The target is molybdopterin synthase sulfur carrier subunit, from an Alphaproteobacteria bacterium.

Target sequence: MNIHYFAWMREQIGKSVETESPPAHIDNIDDLLDWLTNLSPAHAEALADRTIIGVAVNKEFVEPGAKLEDGDEVALFPPITGG

Starting binder sequence: SIDFTELEKDIEYFKKKVAETGSRKRIVHREFLLPDGHYINIYIFPAEEPGKFRLVISRYSEKGEELKRTVKEISENLTVEEIINIIEETIKQQ

All structures and outcomes here are computer predictions, with nothing measured in a lab.

## Step 1: His29Ala

Binder His29, in the first strand, rests against target Phe6. What happens when it shrinks to alanine?

Prediction: Predicted binding is stronger, and this design becomes the template, the best so far and the basis for further substitutions. Ala29 still meets Phe6. Binder Ile27, Glu31 and Tyr43 gain packing against target Phe77, Arg10 and Phe6 respectively, while binder Tyr60 leaves target Pro78. The small side chain probably lets its neighbours settle closer.

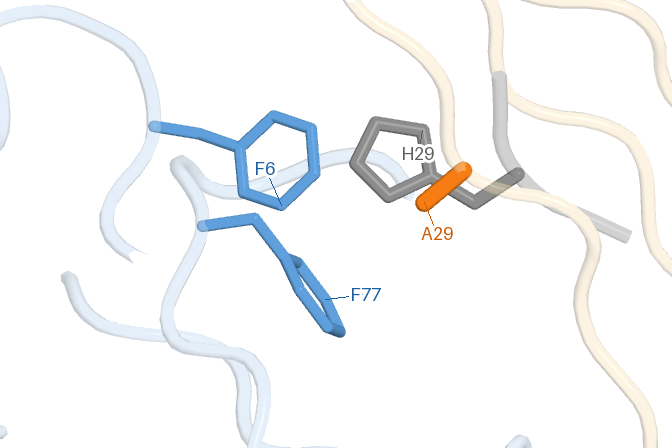
His29Ala, with the old side chain in gray, the new one in orange, and target Phe6 and Phe77 in blue. These views use one predicted model apiece and draw its polar contacts as dashes; the text follows the consensus of the predictions, so the two can differ.

## Step 2: Ala29Glu + Lys63Tyr

Binder Ala29 touches target Phe6, and binder Lys63, in a loop, grazes target Glu11. How do glutamate and tyrosine compare?

Prediction: The pair weakens predicted binding. Glu29 contacts target Phe6 and Ala75 and forms a salt bridge with Lys59, while Tyr63 stays marginal. Partly burying a charge may cost more than the bridge returns, though neither substitution is tested alone.

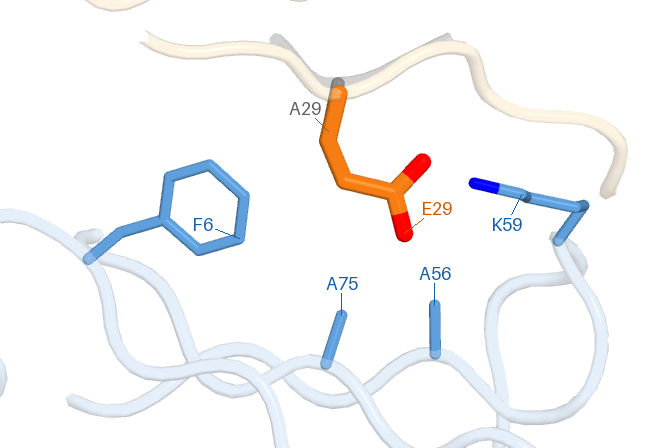
Ala29Glu beside target Phe6, Lys59 and Ala75.

## Step 3: Ala29Lys + Lys63Arg

What if binder Ala29, on target Phe6, becomes lysine, while binder Lys63, near target Glu11, becomes arginine?

Prediction: Predicted binding is far weaker. Lys29 reaches target Phe6, Ala75 and Phe77, but binder Tyr43 loses Phe6, and Arg63 has no lasting contact. Position 29 seems to suit a small, uncharged residue, although position 63 could contribute.

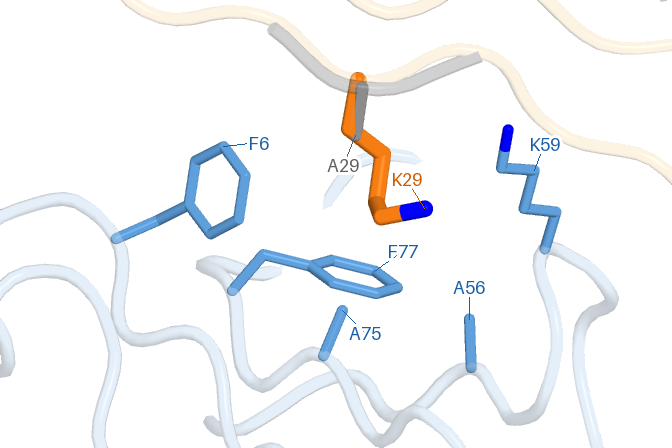
Ala29Lys with target Phe6, Ala75 and Phe77.

## Step 4: Tyr43Glu

In the second strand, binder Tyr43 lies against target Phe6, Phe77, Pro78 and Ile80. Can glutamate take its place?

Prediction: Binding is predicted to be much weaker. Glu43 only skims target residues 77 to 80, and binder Phe45 loses target Thr81. New contacts elsewhere, with target Ala7 and Pro78, do not compensate. This nonpolar patch probably needs the ring's broad surface.

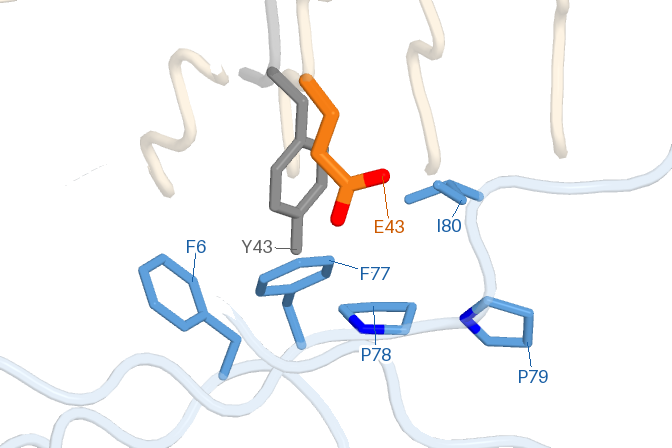
Tyr43Glu with target Phe6, Phe77, Pro78 and Ile80.

## Step 5: Glu31Asp + Asn41His

Binder Glu31, in the first strand, contacts target Phe6 and both packs and pairs its charge with target Arg10. Binder Asn41, in the second, brushes target Phe6 and Ala7. What do aspartate and histidine do here?

Prediction: Together they make predicted binding far weaker. Asp31 keeps Phe6 and the salt bridge but loses the packing against Arg10, while His41 settles on Phe6. Shorter reach at 31 or added bulk at 41 could be responsible.

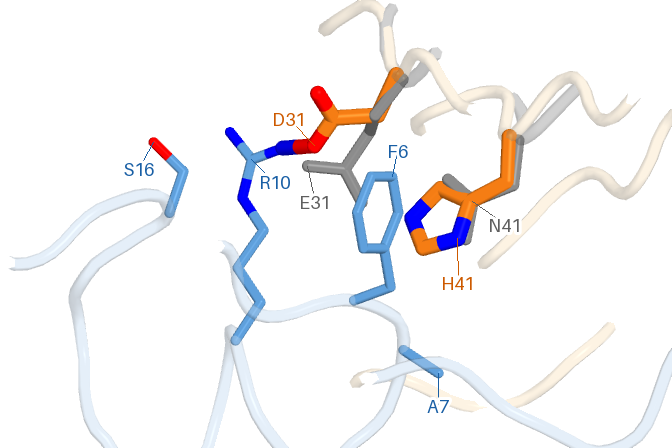
Glu31Asp + Asn41His near target Phe6, Ala7 and Arg10.

## Step 6: Ile27Gln + Tyr43Asp

Binder loop residue Ile27 touches target Lys59, Glu60, Phe61 and Phe77, and shares a backbone hydrogen bond with Lys59. Binder Tyr43 covers the patch around target Phe77 and Ile80. What follows if they become glutamine and aspartate?

Prediction: Predicted binding is much weaker, and the binder can no longer be placed reliably on the target. Losing nonpolar surface at both positions is a plausible cause.

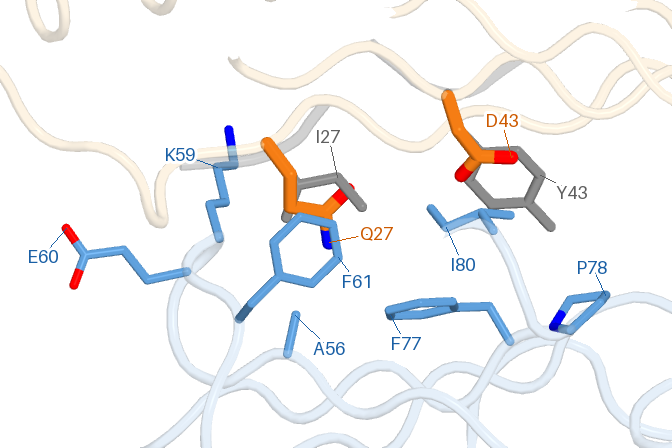
Ile27Gln + Tyr43Asp with target Lys59, Phe61, Phe77 and Ile80.

## Step 7: Tyr39Trp

Binder Tyr39, in the second strand, leans on target Arg10. Does a larger ring matter?

Prediction: Predicted binding is about the same, so the template keeps tyrosine. Trp39 also lies against Arg10, and binder Glu31 gains a hydrogen bond to target Ser16. Either aromatic face appears to suit the arginine.

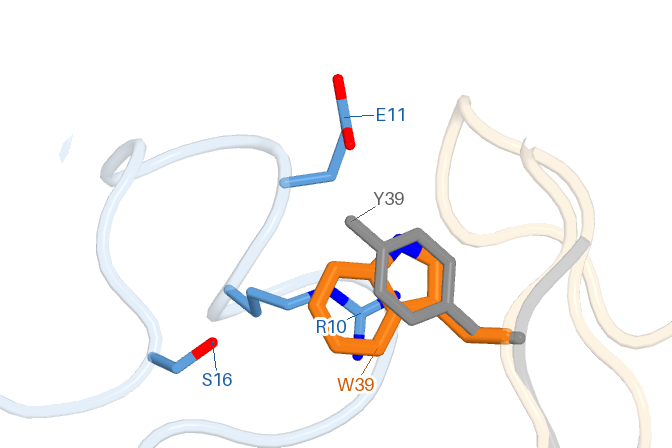
Tyr39Trp near target Arg10, Glu11 and Ser16.

## Step 8: Lys25Tyr

Binder loop residue Lys25 forms a backbone-to-backbone hydrogen bond with target Phe61. How does tyrosine fare?

Prediction: There is little change in predicted binding, and Lys25 stays. Tyr25 keeps the bond and adds packing against Phe61. The backbone, common to both residues, is probably what counts here.

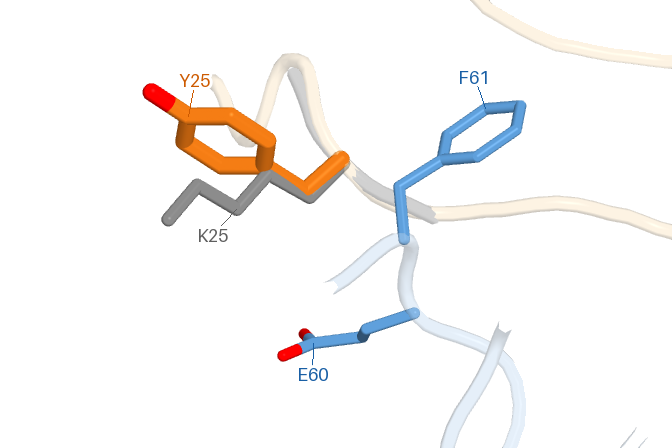
Lys25Tyr beside target Glu60 and Phe61.

## Step 9: Asp10Trp

From the first helix, binder Asp10 makes a salt bridge with target Lys59. What is the effect of tryptophan?

Prediction: Predicted binding becomes weaker. Trp10 hardly reaches Lys59, and the lost charge pairing is the likely reason, despite a new hydrogen bond between binder Glu31 and target Ser16.

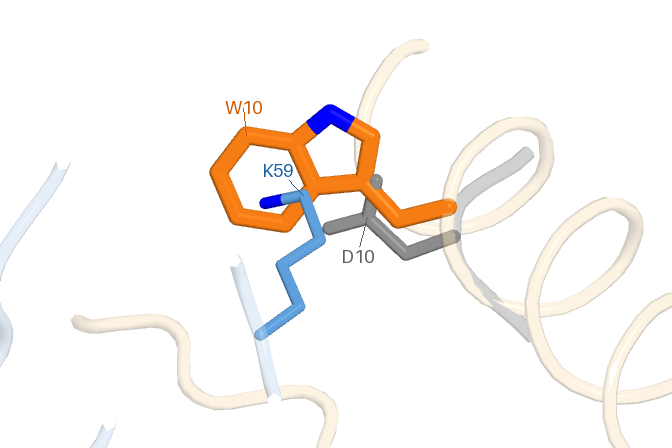
Asp10Trp with target Lys59.

## Step 10: Glu62Leu

Binder Glu62 sits in a loop, just within reach of target Glu11. What comes of replacing its charge with leucine?

Prediction: Predicted binding holds roughly steady, and the template is unchanged. Leu62 also only grazes Glu11, suggesting that any repulsion between the glutamates is minor.

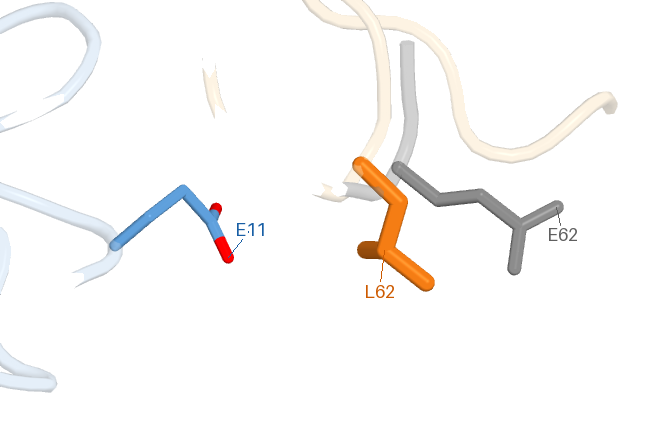
Glu62Leu near target Glu11.

## Step 11: Ser75Asp

Binder Ser75, in the fourth strand, has no consistent contact with the target. Does aspartate make a difference?

Prediction: Predicted binding is essentially unchanged, and Ser75 remains. Asp75 finds no partner either, presumably lying too far from the interface.

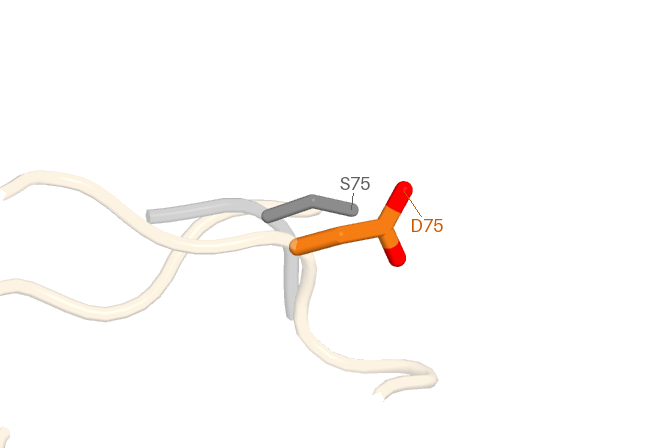
Ser75Asp, with no target residue close enough to draw.

## Step 12: Ile27Leu

Binder Ile27 nestles among target Lys59, Glu60, Phe61 and Phe77. What happens with its isomer, leucine?

Prediction: The two are about level in predicted binding, so Ile27 is kept. Leu27 gives up packing against Lys59 and Glu60 but retains the backbone bond and both phenylalanines, which may be the contacts that matter most.

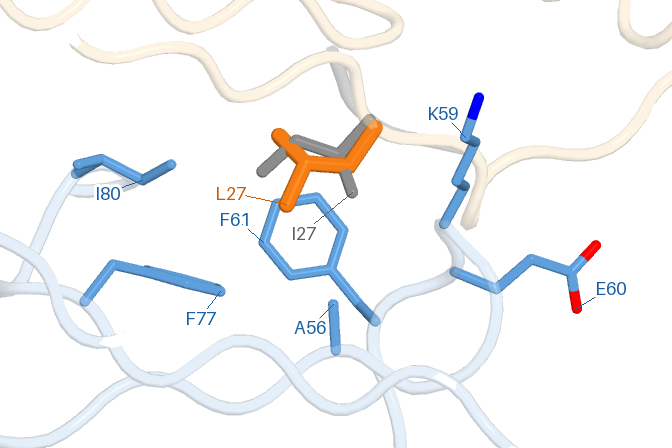
Ile27Leu among target Lys59, Glu60, Phe61 and Phe77.

## Step 13: Ile27Tyr

Binder Ile27 combines its backbone bond to target Lys59 with packing against target Phe61 and Phe77. How does tyrosine compare?

Prediction: Far weaker binding is predicted. Tyr27 touches target Ala56 and residues 59 to 61, but loses Phe77 and the backbone bond. The bulky ring probably pushes the loop out of position.

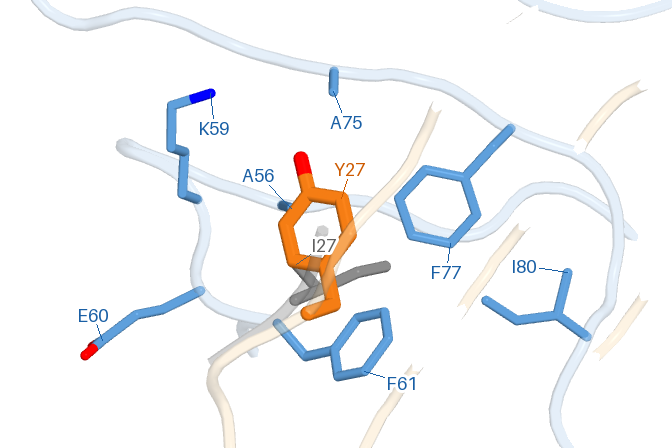
Ile27Tyr with target Ala56, Lys59, Phe61 and Phe77.

## Step 14: Arg69Gln

Binder Arg69, in the fourth strand, hydrogen-bonds to the backbone of target Pro79. Can glutamine serve instead?

Prediction: This substitution gives weaker predicted binding. Gln69 loses the bond and merely brushes target Pro79 and Gly82. Glutamine can donate hydrogen bonds, but is probably too short here.

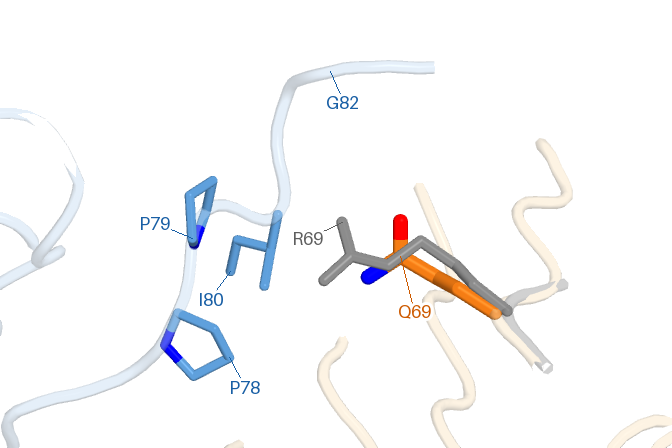
Arg69Gln near target Pro79 and Gly82.

## Step 15: Arg26Glu

Binder loop residue Arg26 forms a salt bridge with target Glu60. What does reversing its charge do?

Prediction: Predicted binding stays much the same, and the template keeps Arg26. Glu26 rests against Glu60 despite their like charges, and binder Tyr13 gains contact with target Lys59. The bridge may be worth little, or the new contact may offset its loss.

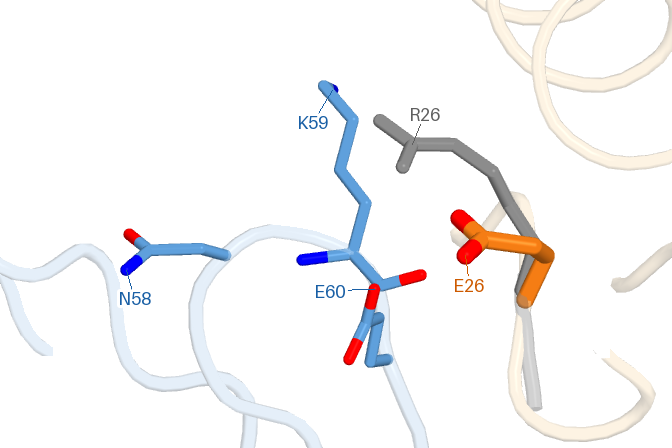
Arg26Glu beside target Asn58, Lys59 and Glu60.

## Step 16: Phe45Arg

Binder Phe45, in the second strand, contacts target Phe61, Ile80 and Thr81. How does arginine fare?

Prediction: Predicted binding turns much weaker. Arg45 keeps only Phe61, although binder Glu31 gains a hydrogen bond to the backbone of target Ala7. A flexible, charged chain is likely a poor match for this largely nonpolar surface.

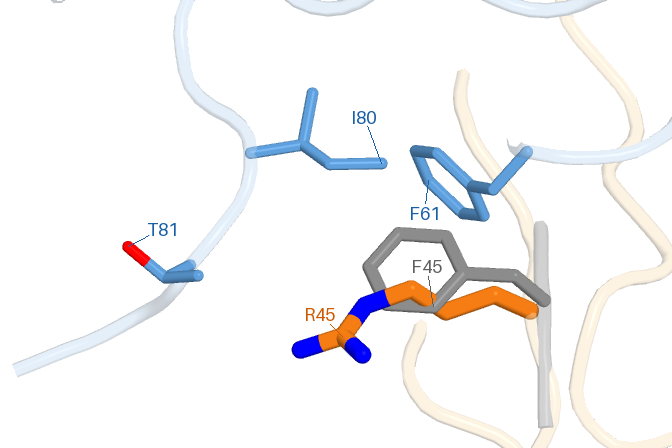
Phe45Arg with target Phe61, Ile80 and Thr81.

## Step 17: Asn41Val + Gly64Lys

Binder Asn41 lightly touches target Phe6 and Ala7, and binder Gly64, in a loop, skims target Glu11. What do valine and lysine bring?

Prediction: The result is weaker predicted binding. Val41 packs against Phe6 and Lys64 against Glu11, but binder Glu31 and Tyr43 both lose Phe6. Branched valine may displace its neighbours, or the loop may need glycine's flexibility.

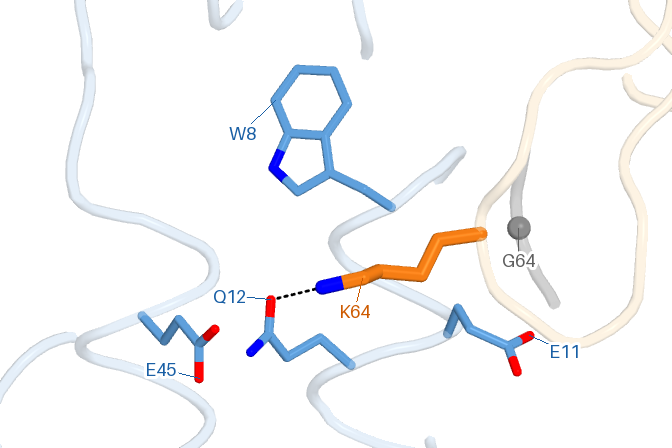
Gly64Lys near target Trp8, Glu11, Gln12 and Glu45.

## Step 18: Lys25Arg + Ile27Glu

Binder Lys25 and Ile27 make backbone bonds to target Phe61 and Lys59 respectively, and Ile27 also reaches target Phe77. What changes with arginine and glutamate?

Prediction: Predicted binding is weaker than the template's. Both backbone bonds survive, and Arg25 adds a salt bridge to target Glu60. Glu27 gains target Ala56 but loses Glu60 and Phe77. As with Tyr27, losing Phe77 may matter, though the pair leaves the cause open.

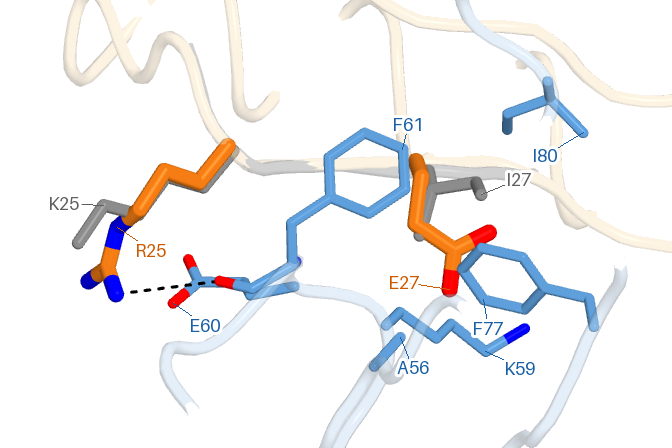
Lys25Arg + Ile27Glu with target Lys59, Glu60, Phe61 and Phe77.

## Step 19: Asn41Asp + Phe45Tyr

Binder Asn41 grazes target Phe6 and Ala7, while binder Phe45 lies on target Phe61, Ile80 and Thr81. What happens with aspartate and tyrosine?

Prediction: Predicted binding is far stronger, and both substitutions enter the template. Asp41 packs against Phe6, hydrogen-bonds to the Ala7 backbone and forms a salt bridge with target Arg10. Tyr45 keeps the ring's contacts and adds a hydrogen bond to the Ile80 backbone. Binder Glu31 trades its packing against Arg10 for a hydrogen bond to target Ser16. The gain probably comes from adding polar bonds with little change of shape, but neither substitution can be credited alone.

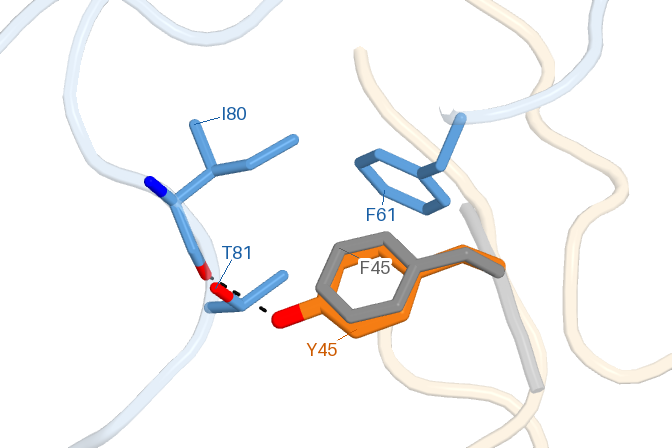
Phe45Tyr with target Phe61, Ile80 and Thr81.

## What this target wants

The best design carries His29Ala + Asn41Asp + Phe45Tyr. Its interface is confidently modelled, and its predicted binding is far stronger than the starting binder's.

Final binder sequence: SIDFTELEKDIEYFKKKVAETGSRKRIVAREFLLPDGHYIDIYIYPAEEPGKFRLVISRYSEKGEELKRTVKEISENLTVEEIINIIEETIKQQ

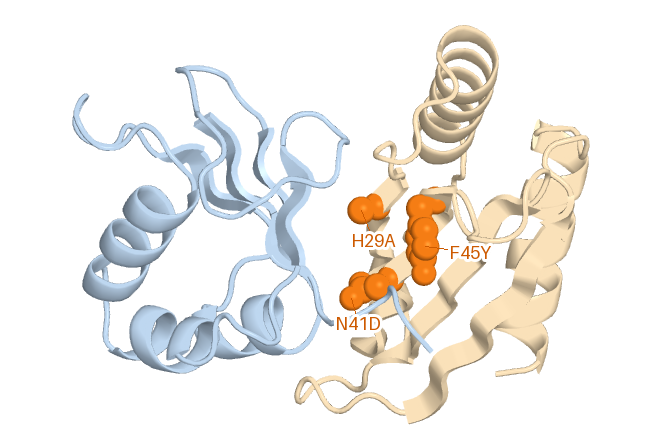
The final complex, with the target pale blue, the binder pale orange and the side chains changed by His29Ala + Asn41Asp + Phe45Tyr as orange spheres.

The predictions favor a nonpolar centre over target Phe6, Phe61, Phe77 and Ile80. On the binder, that means isoleucine or leucine at 27, a small residue at 29, and aromatic rings at 43 and 45.

Around this centre they favor well-placed polar groups: binder Glu31 and Asp41 paired with target Arg10, binder Asp10 paired with target Lys59, and binder Tyr45 and Arg69 bonded to the target backbone at Ile80 and Pro79. Asp41 and Tyr45 are supported only as a pair. The binder backbone at 25 and 27 bonds to target Phe61 and Lys59, and either tyrosine or tryptophan at 39 covers target Arg10.

The substitutions tried singly at binder positions 25, 26, 62 and 75 make little predicted difference. The changes to avoid, by these predictions, are charged residues at 27, 29, 43 or 45, extra bulk at 27 or 29, and the loss of the polar bonds made by Asp10 and Arg69.